Side-chain substitutions in an antibody Fv against an acyl carrier protein

Our target is an acyl carrier protein from Actinomycetes: MMSAQSTTRQGPPGPDPDDRTDAVTRAEAEARILGEVTELLREVIGEEYVVDMEITMATSFNQDLELESIEFVALADRLRGRYGEAVDFVGLLADMDVDQVINMRVGEVVHFIVDSLPTLAPAGSA

Our starting binder is this antibody Fv: VH: QVQLVQSGAEVKKPGASVKVSCKASGYTFLLWLINWMRQAPGQGLEWMGWIMPLNGETKYADKFQGRVTFTLDTSISTAYMELSRLRSDDTAVYYCARSGIFLLRLDYWGQGTLVTVSS VL: DVVMTQSPLSLPVTLGQPASISCRSSQSLLRTNRNNRLHWYLQKPGQSPQLLIYKASTRASGVPDRFSGSGSGTDFTLKISRVEAEDVGVYYCMQDITTVLTFGQGTKLEIK

Folding the sequences together gives this model.
């Protein structure tokens, strides 16, 4: 009855049942989440500071965006508000040493969000 | 408002240990470093190290490595500094201060705790 | 560790006159994002230190505009355009280019 699954969780209609969902599904999720994180980043740090900068998975919060701790906390709060309690930024930071946090890139946050949300998990995962 | 309140003055004998507390309020304790400094009478400020409340990670200045231990009680937003094998030249005012992780400027300081080490 | 050297160590000044304090570091404090990782603190008599200037030139909240910071790389200056009585105390520079913090020796500002 329900056949088409157009989100990264819903496969296209009619494929061979043995076909695996490929890395394209994850890449699409990452691109979507990157866009949403970028929107919130621009709100937190102000458009005037990032006018001609493309924010990518490789962008460093501290080195490239000049984020300070207070701005990162504000970003984390906004991301939790958007994605809900499943996205546990306290848990993410607890697994990092201070040098890893200082050198954190936007892509690490994007990966964390994708991995934390069941609707964005790769197809076929438990 | 952000506030750091330290425990009271201590008088110790050489060879003893001292444990100074620093209770934080008015901010998210887990997401900011607690730094410890000391200042001997008539002397300048000396950084002793920091602790990250979220994960318990510590950094100690080389001079104090092996004698100082930082600990936490996150349920009451409190950091502790313990200095062991005290000597008379450990007589100082000890300060805690908050910093961010990305920028370690020391924006709020405790009132200081005088530790006197004498025979 | 990064060595921070202040001069002068003692600074007698007449009320209403300018004052200038130098801080030099043993290595560059300039990050690739152009931030200078140099901060200034004032310790008034009998008080805890307080943040005065951060990132070389940004005044902390509530700090009067007679205080200014400048410099880049290894050489930094704190200036007070007109010294007032409440400016008495010891001024420290501090670096956080790494997570191992170091202070300068301090500059004691006194009214002559």
């Amino acid at each position: 009855m329900m056949s088409a699954q157009s989100t990264t969780r819903q496969g296209p209609p009619g494929p061979d049942p043995d076909d695996r969902t490929d890395a394209v599904t994850r890449a699409e999720a990452e691109a979507r989440i990157l866009g949403e994180v970028t929107e919130l980043l621009r709100e937190v740090i102000g458009e005037e500071y990032v006018v001609d900068m493309e924010i990518t998975m490789a962008t460093s919060f501290n080195q490239d965006l000049e984020l300070e701790s207070i701005e990162f906390v504000a970003l984390a709060d906004r991301l939790r508000g958007r994605y809900g309690e499943a996205v546990d930024f306290v848990g993410l930071l607890a697994d990092m040493d201070v040098d890893q946090v200082i050198n954190m890139r936007v892509g690490e946050v994007v990966h964390f969000i994708v991995d934390s949300l069941p609707t964005l998990a790769p197809a076929g995962s438990a | 408002q952000v506030q750091l309140v330290q425990s009271g003055a201590e008088v110790k004998k050489p060879g003893a240990s001292v444990k100074v507390s620093c209770k934080a309020s008015g901010y998210t304790f887990l997401l900011w470093l607690i730094n410890w400094m000391r200042q001997a009478p008539g002397q300048g400020l000396e950084w002793m190290g920091w602790i990250m409340p979220l994960n318990g990670e510590t950094k100690y200045a080389d001079k104090f490595q092996g004698r100082v231990t930082f600990t936490l009680d996150t349920s009451i937003s409190t950091a502790y500094m313990e200095l062991s094998r005290l000597r008379s030249d450990d007589t100082a005012v000890y300060y805690c201060a908050r910093s961010g992780i990305f920028l370690l400027r020391l924006d709020y300081w405790g009132q200081g705790t005088l530790v006197t080490v004498s025979s | 560790d990064v060595v921070m050297t202040q001069s002068p160590l003692s600074l007698p000044v007449t009320l209403g006159q300018p004052a200038s304090i130098s801080c030099r570091s043993s290595q560059s404090l300039l990050r690739t994002n152009r931030n200078n990782r140099l901060h200034w603190y004032l310790q008034k008599p009998g008080q805890s230190p307080q943040l005065l200037i951060y990132k070389a030139s940004t005044r902390a909240s509530g700090v009067p505009d007679r205080f200014s910071g400048s410099g880049s790389g290894t050489d930094f200056t704190l200036k007070i355009s007109r010294v007032e009585a409440e400016d008495v105390g010891v001024y420290y520079c501090m670096q956080d280019i790494t997570t191992v913090l170091t202070f300068g020796q301090g500059t004691k500002l006194e009214i002559k």

The site is largely helical. One side is hydrophobic, with target V73, V90, L93, V98, V101 and I102, and faces the heavy chain. The other is polar, with target N62 and Q63 and the acidic loop residues E66 and E68, and faces the light chain and CDR-H3.

Binder residues carry HC or LC for heavy or light chain, and residues without a prefix belong to the target. Numbering is sequential along each chain. Every structure and effect here is computed by a predictive model, not measured. Each round makes one substitution in the best design so far, the current lead.

We begin with LC R31F in CDR-L1, and the predicted outcome is a large gain of affinity. The arginine only grazes target N62, Q63 and I102, whereas the phenylalanine rests against N62 and Q63. Next door, LC T32 trades its hydrogen bond to Q63 for packing. A flat ring can lie against amide side chains, and probably fits this surface better than a flexible, charged arginine. This variant becomes the current lead.

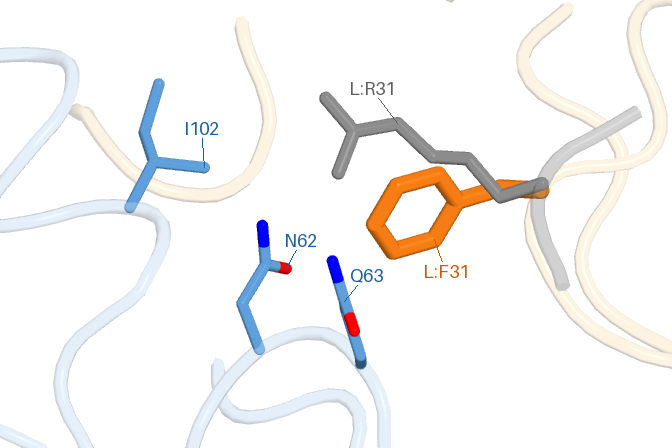
LC R31F beside target N62, Q63 and I102, with the old side chain gray, the new one orange and the target's residues blue. These views use one predicted model apiece and draw its polar contacts as dashes; the text goes by what most predictions agree on, which may be fewer bonds.

Computed against that lead, HC L33P in CDR-H1 is negative for binding. The leucine brushes target V98, and the proline makes no lasting contact. Some packing appears elsewhere, but HC I101 loses V101, and HC F102 loses E68 and I102. Proline restricts the backbone and may disturb how the neighboring loops sit. We keep the leucine.

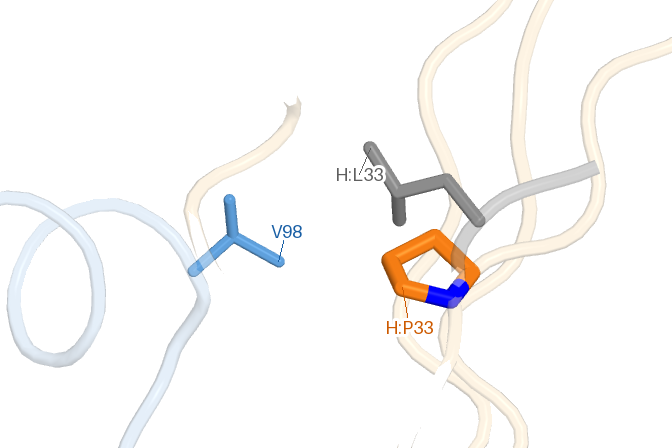
HC L33P beside target V98.

With HC F102G in CDR-H3, the modelled hold on the target is neither tighter nor looser. The ring lies against target N62, L67, E68, F72, V101 and I102, while glycine offers only a backbone hydrogen bond to N62. Elsewhere, hydrogen bonds form to S69 and A94, while some packing and the salt bridge from LC K55 to E68 disappear. The contacts do not readily explain why so much change costs so little. The lead is unchanged.

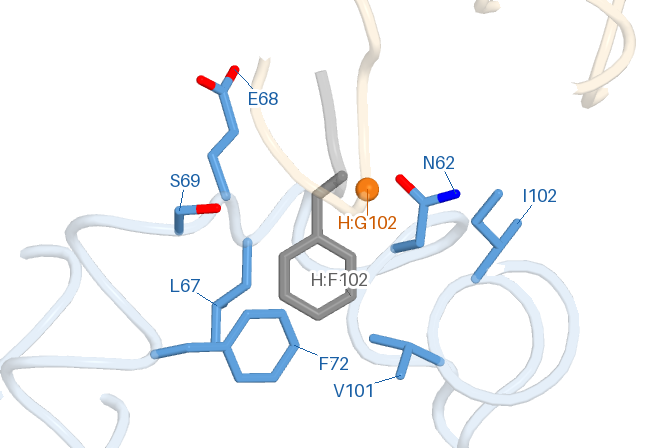
HC F102G among target N62, L67, E68, F72, V101 and I102.

Under HC L104M, also in CDR-H3, predicted affinity goes up. The leucine has no consistent contact with the target, and the methionine just reaches V98 and I102. A longer, unbranched side chain may adapt better to the edge of this hydrophobic patch, though such light contact is thin evidence. We carry it forward alongside LC R31F.

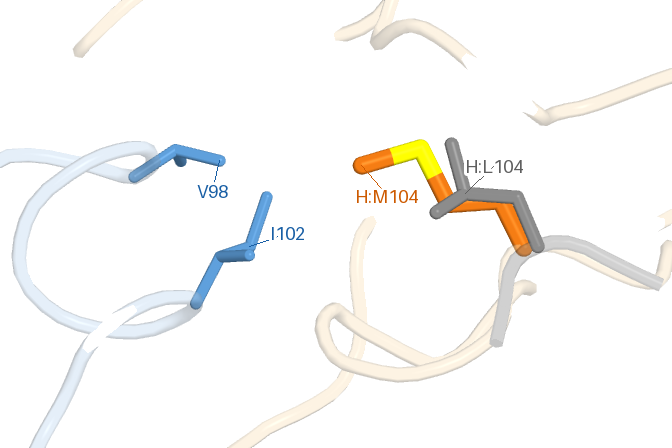
HC L104M near target V98 and I102.

For LC K55A in CDR-L2, the prediction is a loss of affinity. The lysine forms a salt bridge with target E68, which the short, uncharged alanine cannot replace. The hydrogen bond from LC R37 to N62 goes too. Pairing a positive charge with the acidic loop appears useful here, and the lysine stays.

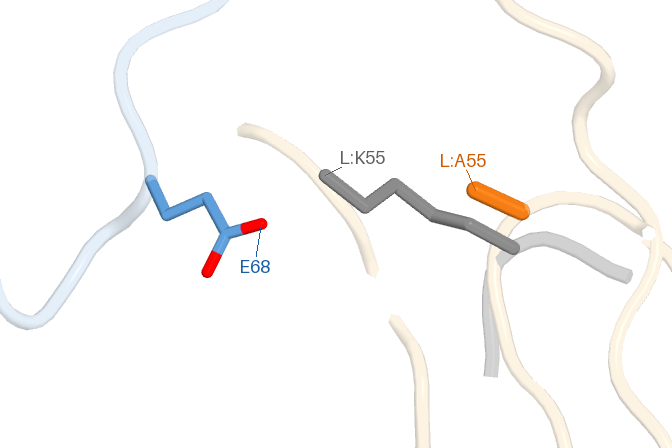
LC K55A beside target E68.

The next round tries LC F31G, which computes as unfavorable for binding. Packing against target N62 and Q63 vanishes with the ring. LC N33 picks up contacts with both, but hydrogen bonds from HC F102 to S69 and from LC R37 to N62 are lost. Since phenylalanine outranks both arginine and glycine, its benefit probably comes from the ring itself, beyond any removal of charge. We retain it.

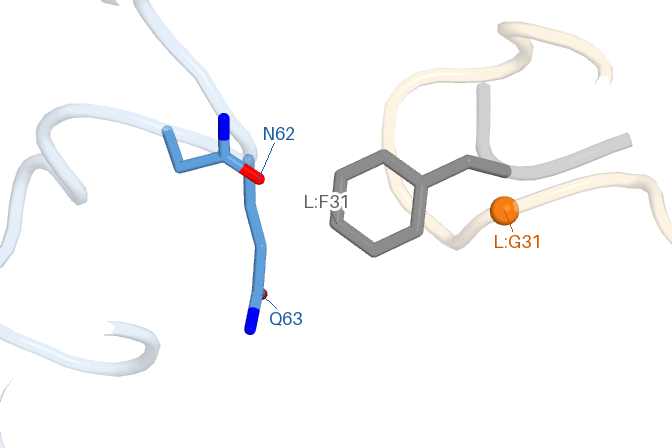
LC F31G beside target N62 and Q63.

HC F102H leaves the predicted grip about the same. Histidine keeps the phenylalanine's packing with target N62 and F72, gives up F61, E68, S69 and I102, and hydrogen bonds to the backbone of V101. Together with the glycine result, this suggests a tolerant position, however extensive its contacts look. The current lead keeps phenylalanine.

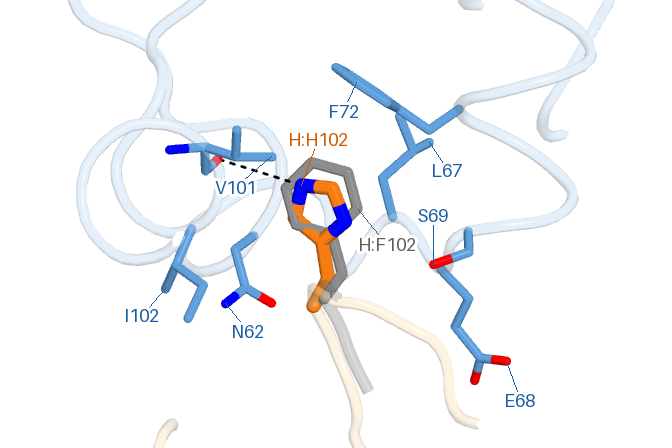
HC F102H among target N62, E68, S69, F72, V101 and I102.

With HC L54V in CDR-H2, expected affinity rises. Both side chains sit against target V90, L93 and A94, and the visible difference is that HC L31 now also meets V90. The shorter valine may preserve the hydrophobic fit while letting CDR-H1 settle against the same helix. It joins LC R31F and HC L104M in the current lead.

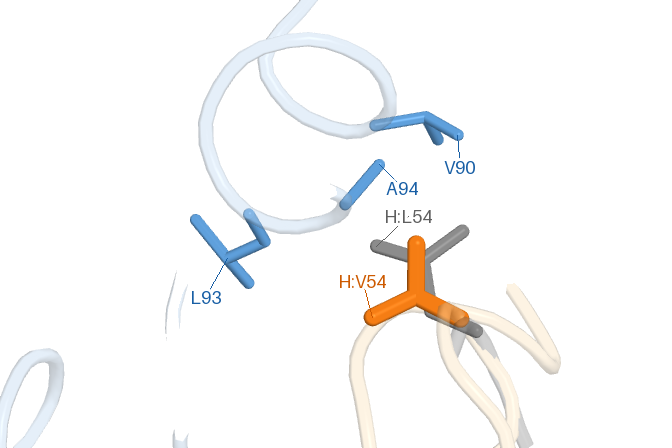
HC L54V against target V90, L93 and A94.

For LC N33E in CDR-L1, the predicted outcome is essentially no change in affinity. The asparagine only skims target E66, and the glutamate has no stable contact. We might expect repulsion between the acids, but the new side chain may have room to stay clear. It is not adopted.

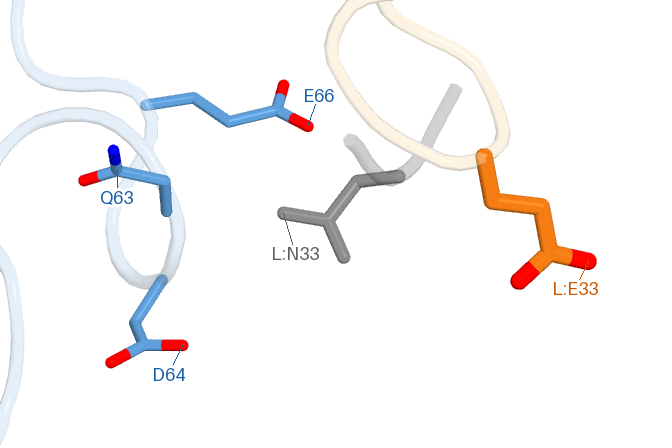
LC N33E near target Q63, D64 and E66.

Computed against the current lead, HC M52W in CDR-H2 is flat for binding. Methionine contacts target V98, and tryptophan extends that to L93, D97 and V101, while HC I101 gains I102. However, HC L30, HC L31 and HC V54 all lose V90. The bulky ring seems to gain packing in one place at the expense of another, and methionine remains.

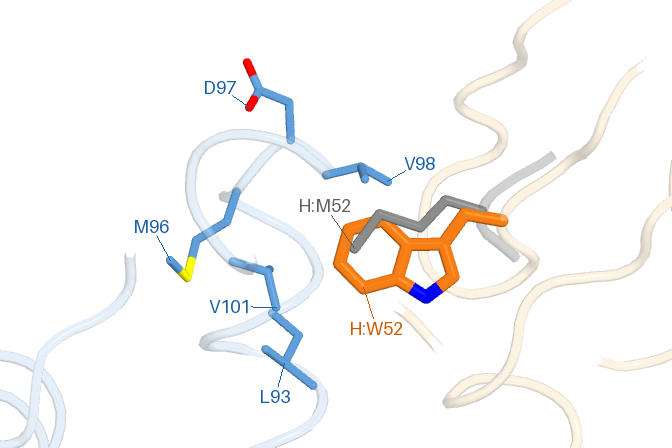
HC M52W among target L93, M96, D97, V98 and V101.

LC N33K makes the modelled hold neither firmer nor weaker. Lysine could in principle pair with target E66, but it loses the asparagine's faint contact and forms no salt bridge. A nearby opposite charge is apparently not enough, and the lead stands.

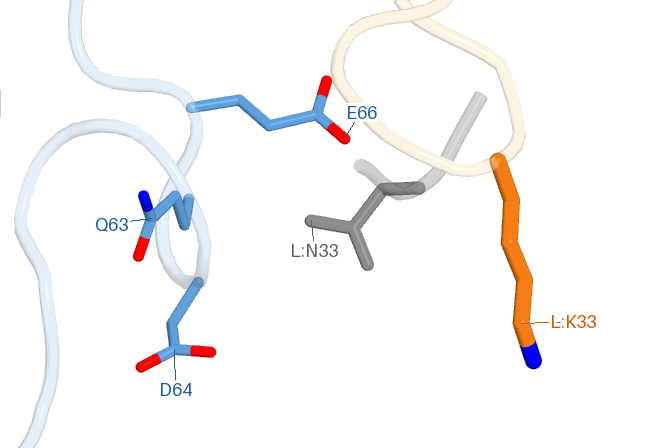
LC N33K near target Q63, D64 and E66.

Under LC N33H, predicted affinity holds steady. Histidine grazes target E66 much as asparagine does, which fits a position on the fringe of the interface. We keep the asparagine.

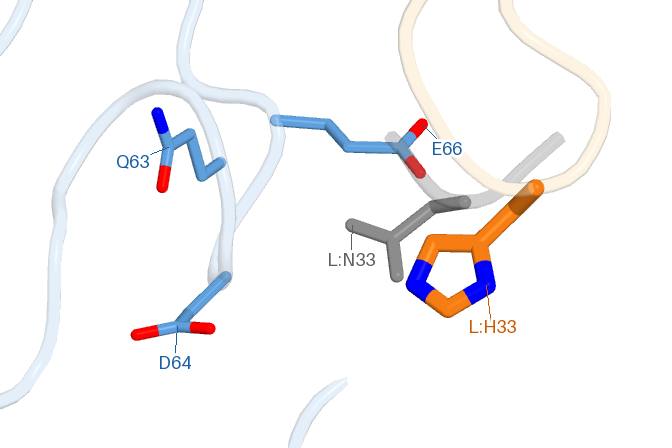
LC N33H near target Q63, D64 and E66.

For HC I101R in CDR-H3, the prediction is a large loss of affinity. Arginine keeps the isoleucine's backbone hydrogen bond to target S69 and its packing with V101, and even reaches L93. But L93 and V101 are hydrophobic, so the likely cost is burying a charge without a partner. HC F102 also loses contact with E68 and I102. The isoleucine stays.

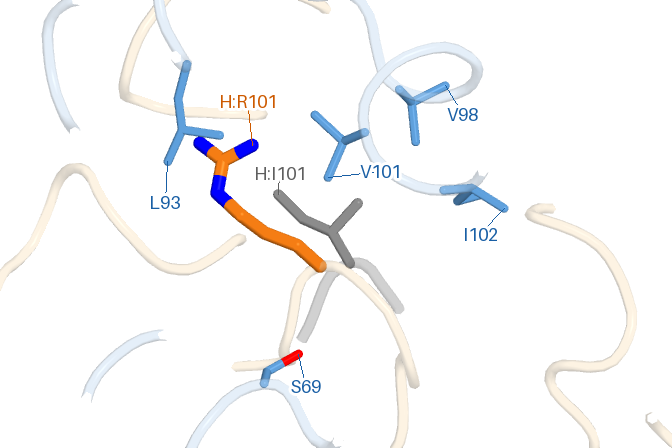
HC I101R among target S69, L93, V98, V101 and I102.

LC N33S computes as neutral for binding. The smaller serine gives up the asparagine's glancing contact with target E66 at no evident cost, again suggesting that this side chain contributes little. The current lead is unchanged.

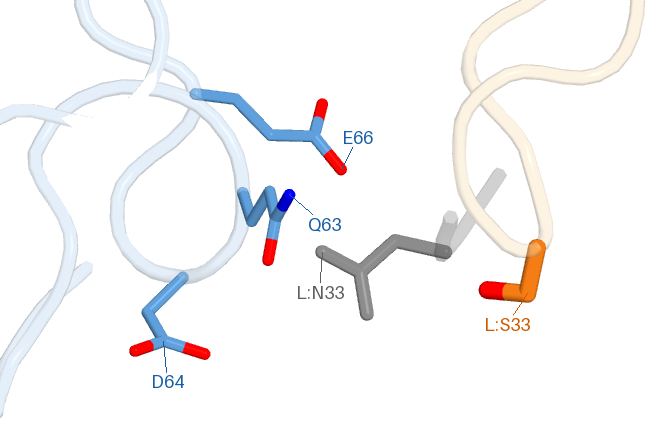
LC N33S near target Q63, D64 and E66.

With the framework substitution LC Y54R, the predicted hold is about as tight as before. The tyrosine hardly reaches target E68, whereas arginine forms a salt bridge with it. Some packing is added elsewhere, but HC F102 loses E68 and I102. These shifts may cancel, or E68 may already be well served by LC K55 and HC R105. We keep the tyrosine.

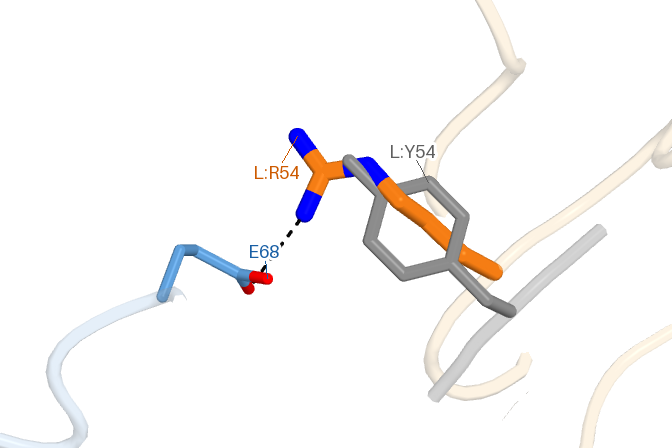
LC Y54R beside target E68.

Under HC L30S in CDR-H1, expected affinity stays level. Serine contacts target V90 as leucine does, and LC T32 gains contact with E66. A large hydrophobic side chain seems unnecessary here, but serine brings no clear advantage and is not carried forward.

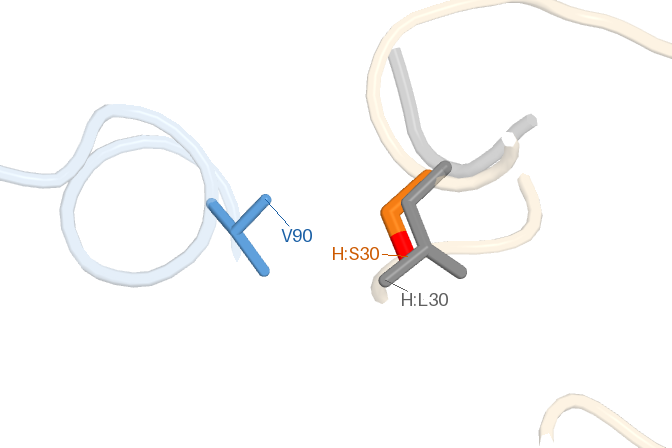
HC L30S beside target V90.

The best design in the series therefore combines LC R31F, HC L104M and HC L54V. It ranks far above the start in predicted binding, and its interface is modelled with confidence.

Here is its sequence: VH: QVQLVQSGAEVKKPGASVKVSCKASGYTFLLWLINWMRQAPGQGLEWMGWIMPVNGETKYADKFQGRVTFTLDTSISTAYMELSRLRSDDTAVYYCARSGIFLMRLDYWGQGTLVTVSS VL: DVVMTQSPLSLPVTLGQPASISCRSSQSLLFTNRNNRLHWYLQKPGQSPQLLIYKASTRASGVPDRFSGSGSGTDFTLKISRVEAEDVGVYYCMQDITTVLTFGQGTKLEIK

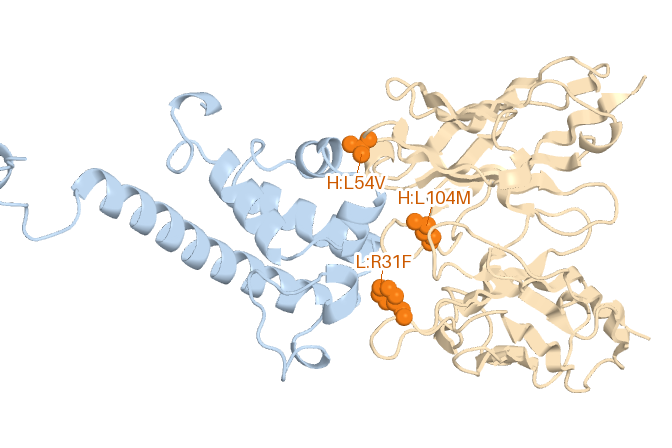
The whole final complex, with the target pale blue, the binder pale orange and the side chains from LC R31F, HC L104M and HC L54V as orange spheres.

So what does this target want from a binder? On its hydrophobic side, the predictions favor nonpolar side chains that fit: isoleucine at HC 101 against V101, a compact valine at HC 54 against V90, L93 and A94, and methionine at HC 104 near V98 and I102. On its polar side, they favor an aromatic ring at LC 31 against N62 and Q63, and a positive charge at LC 55 paired with E68. HC R105 and LC R34 also form salt bridges with the acidic loop in the final model, though neither is varied here.

The predictions are indifferent to the substitutions tried at LC 33, LC 54, HC 30, HC 52 and HC 102, so extra contacts alone are a poor guide. They argue against proline at HC 33, against stripping the side chain from LC 31 or LC 55, and most strongly against putting a charged arginine into the hydrophobic patch at HC 101.